# Mutating a nanobody against a Thermoplasmatales deaminase-reductase domain protein

The starting design was a 113-residue nanobody that sat with all three CDR loops on its target, a bacterial bifunctional deaminase-reductase C-terminal domain-containing protein from unclassified Thermoplasmatales. Nothing here was measured: the structures were predicted, and every binding outcome was inferred from them.

Target: MPSRPYIIINVAQSLNGMIAGSMGSRVSISCEEDLKRVDGIRRSVDAILVGANTVINDNPSLTIRGKTGQGPLRIVLDNLLRIPDGSKILDGNVETIIFTSRKDRIIPNARMVVLDEADLQMSNVMEQIYGMGVRRILVEGGRTVINELLTTGLCDEFYVYEGNIIIHDGLPLFQPNKDLRDIVIRKTIIGNGVLYRLDCDKIKGE

Starting nanobody: DVQLVESGGGLVQPGGSLRLSCAASESIFSGFVIAWYRQGPGEQRELVAVIFGSGGTSYADSVKGRFTISRDNAKNMVYLLMSNLRPEDTAVYYCNRLSQNPWGQGTQVTVSS

Predicted starting complex, target first:
Amino acid sequence: MPSRPYIIINVAQSLNGMIAGSMGSRVSISCEEDLKRVDGIRRSVDAILVGANTVINDNPSLTIRGKTGQGPLRIVLDNLLRIPDGSKILDGNVETIIFTSRKDRIIPNARMVVLDEADLQMSNVMEQIYGMGVRRILVEGGRTVINELLTTGLCDEFYVYEGNIIIHDGLPLFQPNKDLRDIVIRKTIIGNGVLYRLDCDKIKGE
Amino acid sequence: DVQLVESGGGLVQPGGSLRLSCAASESIFSGFVIAWYRQGPGEQRELVAVIFGSGGTSYADSVKGRFTISRDNAKNMVYLLMSNLRPEDTAVYYCNRLSQNPWGQGTQVTVSS
């Protein structure tokens, strides 16, 4: 088996299972207590990874709140190199790496790892990240990245925060091709929502 | 871009110690990820040690327990303390930002009896 980091997946969803609003629009789902929990995870990992759509739609800083220039290594999967130059993740205060198949654009304040599209498979990307010295990684979205990790079995811990909101016409987190049962290992009330820890093996459907 | 200059290499006997220094031309923010690499004769450059913005450290298996990476942001310095050196550790050592920087000249470490 190729070497890979320990992978923690964390995502927030609405009561009705949506991670974003209409047409992918940003909706605030987490409460303050959940944001503090997420800060704790960010302090415990070497890197945070997101997909390009998360950067485009949410423009996250992926830092530790209240601490300029502090945070884990920031990693973006951006096959087509679509993230804007003005994205917060490109502010230069914390190191940023972009995995892409394109090299026709210079991205300030980030290292580009350019791979052929065939080599942008999640297992190879995780092996490359491991080769950079990363041993613990937090994946905070989006839907495409999370689903790829789950279907390939690249999951050690999986958390879903269910916020106290119903999102109209949103983007669902899960679209399984069969019913899955007995997925939740633990549930914890946090603020006005619920944190679920999910079984990585059972969510894969094995 | 931040320029990084390596120093502190030299000739040392097996079992000896050296401390390498990586001096930055500008302030090193805590969010920067600095790594030490090495390249032995006829070999590819390999990662030796990393210090992350989160404060964590990571080491190649071949140096775990013998090498320690540290940083002093007030002095714009990153260090590699190498202990119990072996002939296999002979290499040119480079420090670099993980995100992107040109390679420096490096500093030669030679372990021989």

Numbering runs sequentially along each chain, without an antibody scheme. CDR1 met the target's Gly69, Leu73 and Glu95. CDR2 lay against the target loops around Val45 and Gly133, while CDR3 reached Leu73, Glu95, Ile97, Arg111 and Met132. Each candidate was built on, and compared with, the best design so far, called the template. All mutations are in the nanobody.

## Ser30Tyr

With Ser30Tyr in CDR1, computed binding went down sharply. The serine had hydrogen-bonded to the backbone of target Gly69, and the model could not place the mutant reliably. Tyrosine's hydroxyl sits much farther out, probably too far to make that bond.

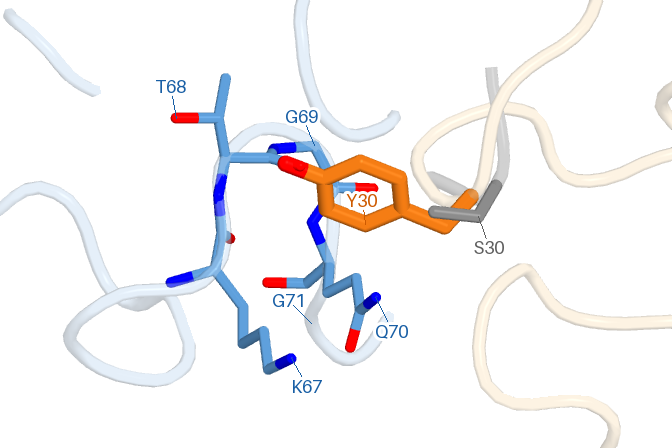
Ser30Tyr overlaid on the earlier pose near target Gly69, with the old side chain gray, the new one orange and target residues blue. Here and below, any dashes link polar atoms that lie close in one sampled model; the text goes by what most predictions agree on, which may be fewer bonds.

## Val33Ile

Val33Ile scored far below the template. This CDR1 valine had rested against target Leu73 and Glu95, whereas isoleucine gave no dependable pose. It adds just one carbon, which suggests there was little spare room.

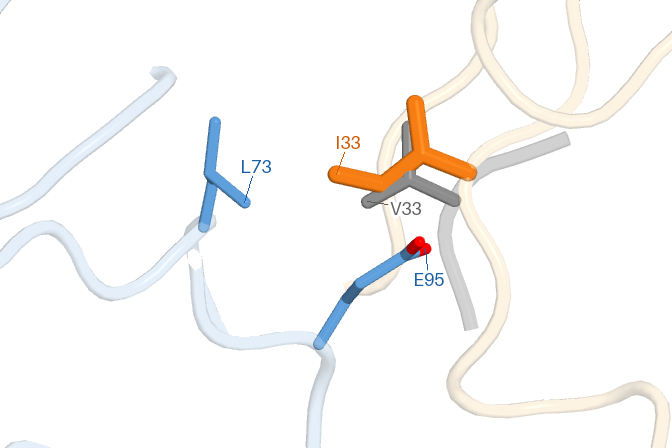
Val33Ile beside target Leu73 and Glu95.

## Ser30Arg + Leu98Ile

The model rated Ser30Arg + Leu98Ile much less likely to bind, and its placement was uncertain. Besides removing the serine that bonded to target Gly69, it reshaped a CDR3 leucine nestled against target Leu73, Ile97 and Met132. Either the long arginine or isoleucine's earlier branch could have spoiled the fit.

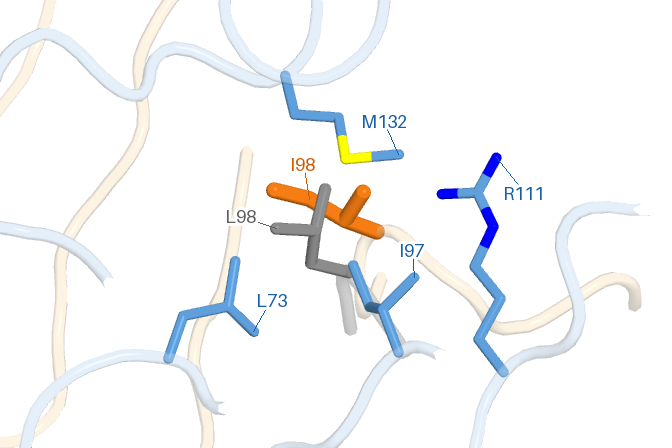
Leu98Ile overlaid on the earlier pose, with target Leu73, Ile97, Arg111 and Met132.

## Phe32Lys + Phe52Lys

Computed binding fell steeply for Phe32Lys + Phe52Lys. Phe32 in CDR1 had only grazed target Gly92 and Glu95, but Phe52 in CDR2 had lain against target Asp46, Gly133 and Val134. No convincing complex emerged. Nearby acids apparently could not compensate for swapping rings for flexible, charged chains, though the two mutations cannot be separated.

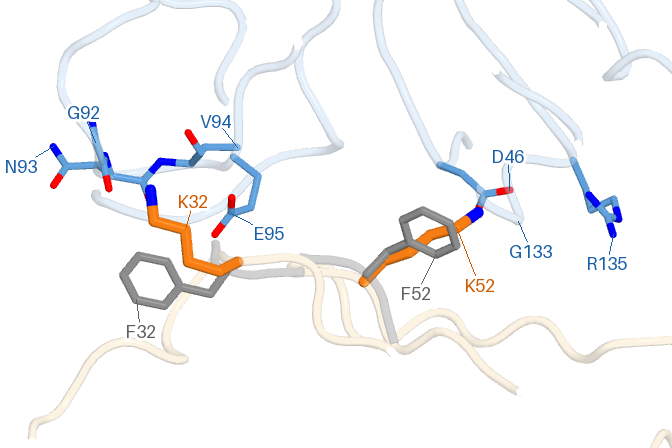
Phe32Lys and Phe52Lys overlaid on the earlier pose, near target Asp46, Glu95 and Gly133.

## Phe52His

Phe52His also landed far below the template, with no trustworthy pose. Histidine keeps a ring, but a smaller, more polar one, which may cover target Gly133 and Val134 less well.

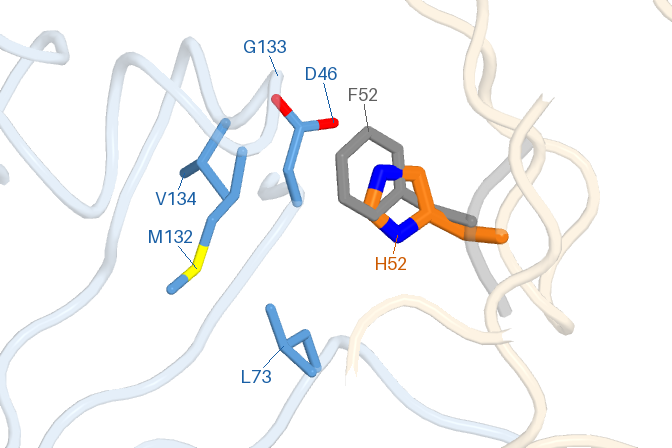
Phe52His overlaid on the earlier pose, with target Asp46, Leu73, Gly133 and Val134.

## Gly56Asn

Gly56Asn was more likely to bind, by the model, and became the template. The CDR2 glycine had made no consistent contact, while asparagine hydrogen-bonded to the backbone of target Val45. A short amide suits the exposed backbone just past a helix, and this one displaced no existing side chain.

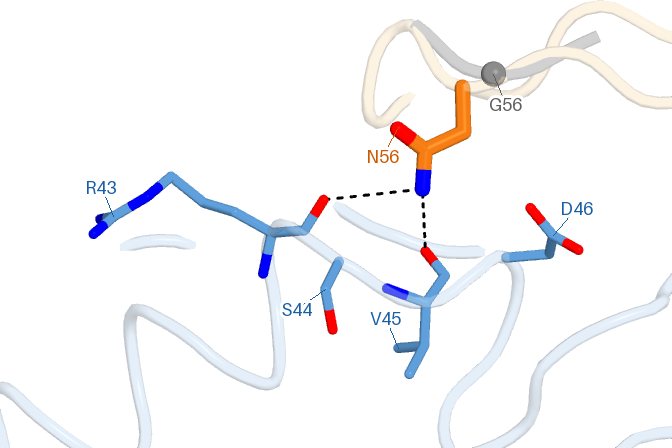
Gly56Asn next to target Arg43, Ser44, Val45 and Asp46.

## Gly53Ser

Gly53Ser brought a large drop in computed binding. The CDR2 glycine had shared a backbone-to-backbone hydrogen bond with target Gly71, but serine kept no lasting contact. The nanobody shifted, separating its Ser30 from target Gly69, Val33 from target Glu95 and Leu98 from target Leu73. The close backbone approach may require glycine's size or flexibility.

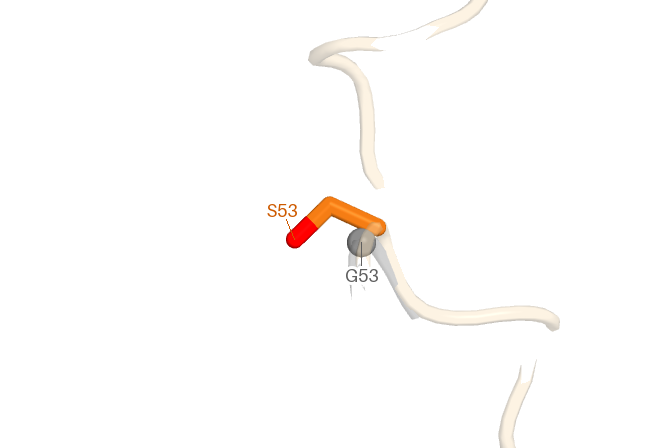
Gly53Ser with the old nanobody overlaid on the new pose, and no target residue near enough to draw.

## Ser99Leu

Ser99Leu scored above the template and was carried forward alongside Asn56. This CDR3 serine had merely brushed target Arg111. Leucine settled against target Ile97, Arg111 and Met132, plausibly covering a greasy patch that serine left open.

Elsewhere, nanobody Asp1 gained a salt bridge to target Arg111, Val33 packed against target Leu73 and Leu98 against target Ile97. Framework Leu47 lost touch with target Met132.

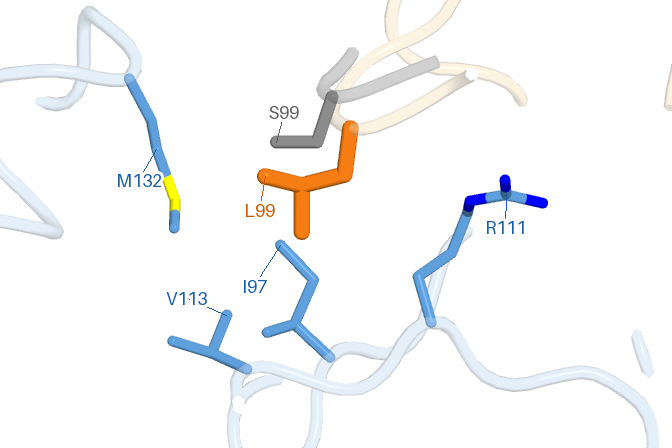
Ser99Leu among target Ile97, Arg111, Val113 and Met132.

## Gln100Gly

Gln100Gly left computed binding about level, so the template stayed. Both residues only skimmed target Arg111, suggesting that this CDR3 side chain contributed little.

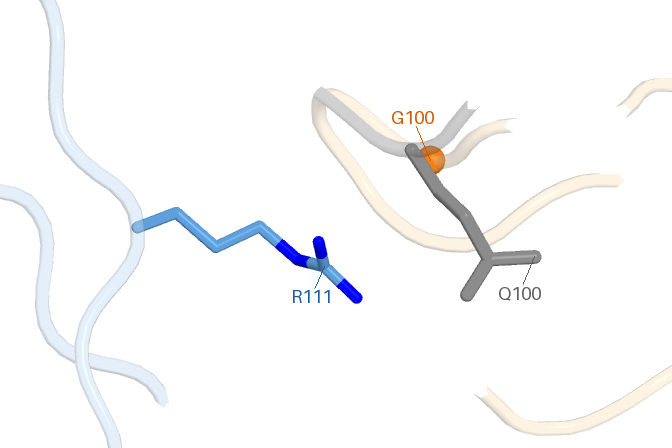
Gln100Gly near target Arg111.

## Phe29Val + Leu98Tyr

Phe29Val + Leu98Tyr was far less likely to bind, by the model. In CDR1, valine gave up the phenylalanine's contact with target Gly92 and Asn93. Tyr98 still touched target Leu73 and Met132 and bonded to the latter's backbone, but lost the leucine's packing with Ile97 and backbone bond to Arg111. Nanobody Leu99 also left target Met132. Disturbed CDR3 packing is a plausible cause, although neither mutation was tested alone.

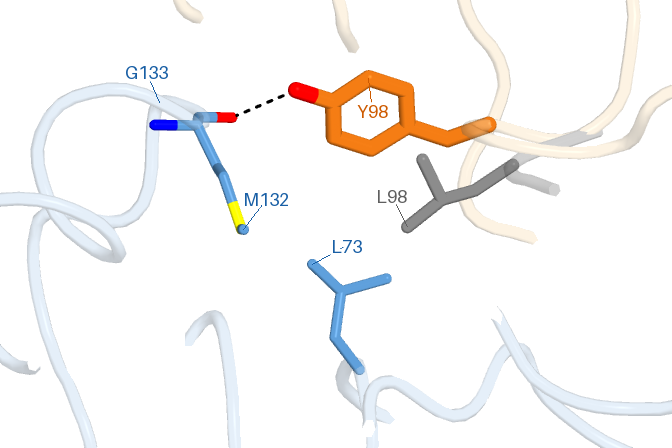
Leu98Tyr with the old nanobody overlaid on the new pose, beside target Leu73, Met132 and Gly133.

## Phe52Tyr

Phe52Tyr scored well below the template, a large loss. The ring still met target Asp46 and Val134, now touched Leu73, and traded packing on Gly133 for hydrogen bonds to the Gly133 and Val134 backbone. Those contacts do not explain the drop. Together with histidine, the result suggests this spot prefers a wholly nonpolar ring.

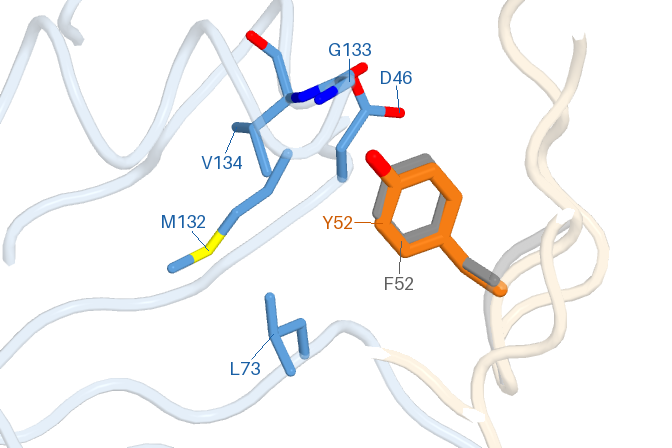
Phe52Tyr among target Asp46, Leu73, Gly133 and Val134.

## Ser54Asn + Ser58Thr

Computed binding went up with Ser54Asn + Ser58Thr, and both CDR2 mutations joined the template. Asn54 preserved the serine's backbone bond and packing with target Gly71, adding hydrogen bonds to the backbone of target Arg42 and Val45 and contact with Pro72. Thr58 retained the bond to target Gly133 and also leaned on Arg135. Each extended an existing contact with a slightly larger side chain, but their separate contributions are unknown.

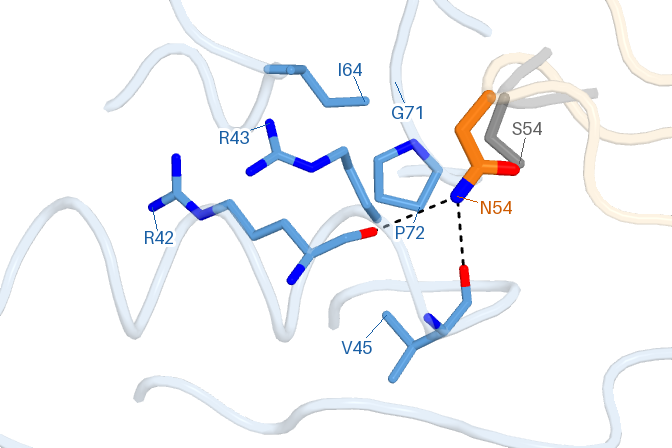
Ser54Asn beside target Arg42, Val45, Gly71 and Pro72.

## Gly53Tyr + Asn54Arg

Gly53Tyr + Asn54Arg sent computed binding far down. Tyr53 lay against target Gly71 and Pro72 without glycine's backbone bond. Arg54 abandoned the asparagine's partners for a bond to target Ser44 and a salt bridge with Asp46, while approaching the like-charged target Arg136.

The pose moved, breaking the links from nanobody Asp1, Ser30 and Val33 to target Arg111, Gly69 and Glu95, respectively. The new contacts apparently did not make up for these losses.

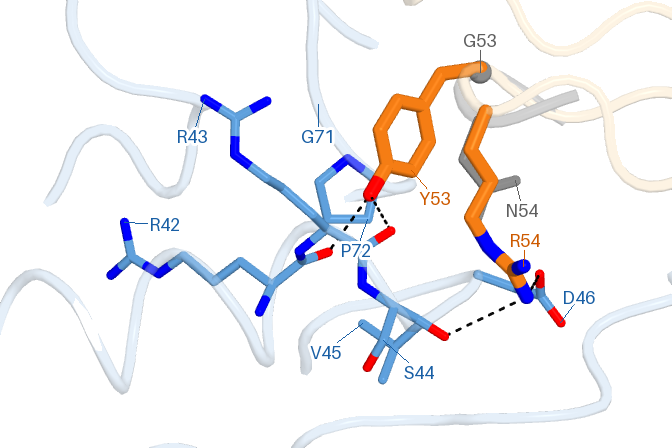
Gly53Tyr and Asn54Arg with the old nanobody overlaid on the new pose, near target Ser44, Asp46, Gly71 and Pro72.

## Asn54Arg

Alone, Asn54Arg still scored far below the template, so it did not need Tyr53 to do damage. The model found no reliable pose. Arginine is probably too long for the space where asparagine bonded to target Arg42 and Val45.

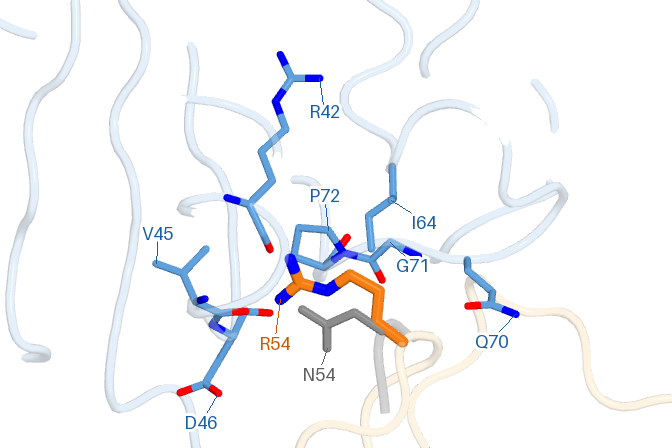
Asn54Arg overlaid on the earlier pose, near target Arg42, Val45, Gly71 and Pro72.

## Phe29Leu

Phe29Leu scored about the same as the template and was not kept. Both side chains only lightly touched target Gly92 and Asn93, so the ring seemed dispensable at this edge.

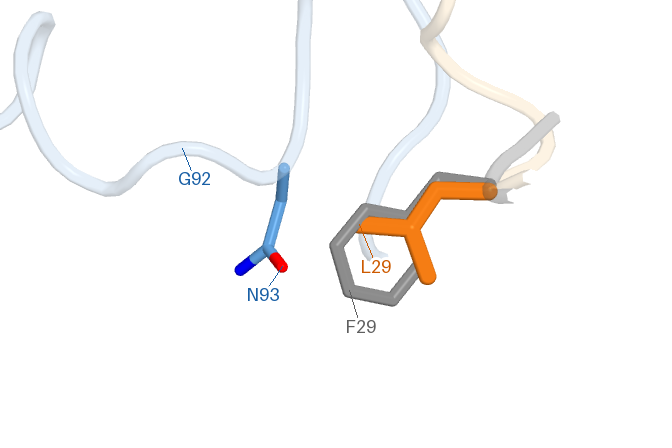
Phe29Leu near target Gly92 and Asn93.

## Leu99Thr

By the model, Leu99Thr was less likely to bind. Threonine stayed against target Arg111 and hydrogen-bonded to Glu95, but no longer reached Ile97 or Met132. Nanobody Asp1 lost its salt bridge, and Leu98 came off target Ile97. As with serine, a small polar residue seemed a poor match for this hydrophobic patch.

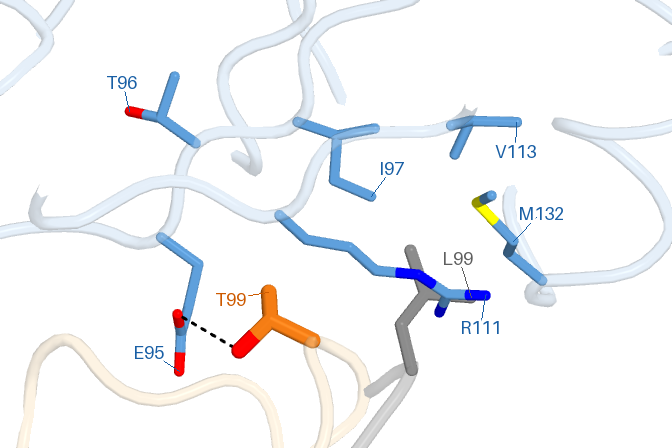
Leu99Thr with target Glu95, Ile97, Arg111 and Met132.

## Asn54Asp + Thr58Trp

Asn54Asp + Thr58Trp was much less likely to bind, by the model, and had no well-defined pose. Aspartate lacks the amide hydrogens that asparagine could donate to the backbone of target Arg42 and Val45. Tryptophan replaces the hydroxyl that bonded to target Gly133 with a bulky ring. Either could account for the loss.

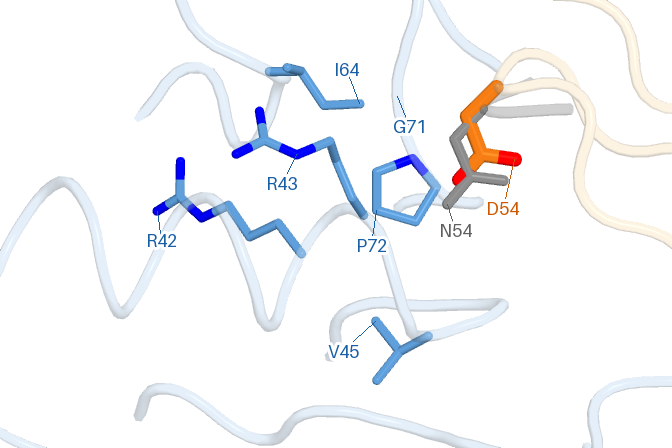
Asn54Asp overlaid on the earlier pose, near target Arg42, Val45 and Gly71.

## Arg97Asn

Computed binding dropped heavily with Arg97Asn. This CDR3 arginine had lain against target Glu95 and formed a salt bridge with it, despite sitting close to target Arg111. The shorter, neutral asparagine yielded no credible complex, suggesting that the attraction had outweighed the repulsion.

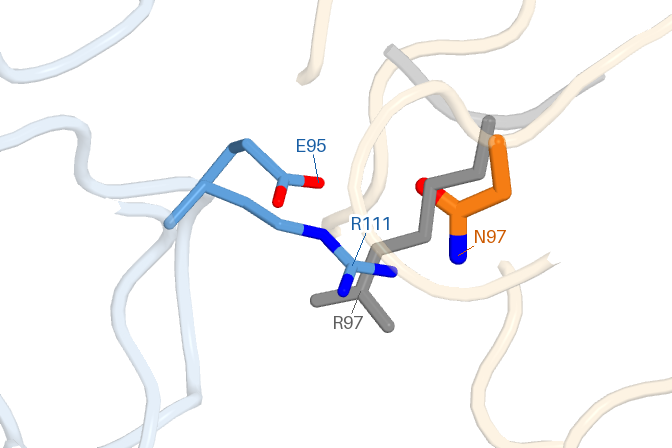
Arg97Asn overlaid on the earlier pose, with target Glu95 and Arg111.

## The resulting design

The best design carried Ser54Asn + Gly56Asn + Ser58Thr + Ser99Leu. It scored far above the starting nanobody, with a confidently predicted interface.

Final nanobody: DVQLVESGGGLVQPGGSLRLSCAASESIFSGFVIAWYRQGPGEQRELVAVIFGNGNTTYADSVKGRFTISRDNAKNMVYLLMSNLRPEDTAVYYCNRLLQNPWGQGTQVTVSS

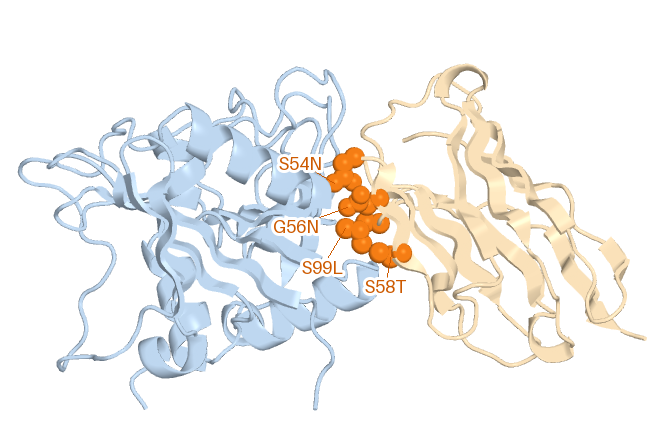
The whole final complex, with the target pale blue, the nanobody pale orange and side chains changed from the start as orange spheres.

## What this target wants from a binder

The predictions favored compact, neutral hydrogen bonders in CDR2: Asn54 and Asn56 facing the target backbone from Arg42 to Val45, and Thr58 at target Gly133. In CDR3 they favored Leu98 and Leu99 over the hydrophobic patch of target Leu73, Ile97 and Met132, with nanobody Arg97 pairing with target Glu95.

They also favored keeping the nanobody's close-fitting Ser30, Val33, Phe52 and Gly53, while its peripheral positions 29 and 100 each tolerated a substitution. The changes to avoid, by the model, were extra bulk at 30, 33 or 53, polar rings at 52, arginine at 54, small polar residues at 99 and loss of the charge at 97. A new hydrogen bond or salt bridge was no guarantee of better predicted binding, especially when established contacts were given up for it.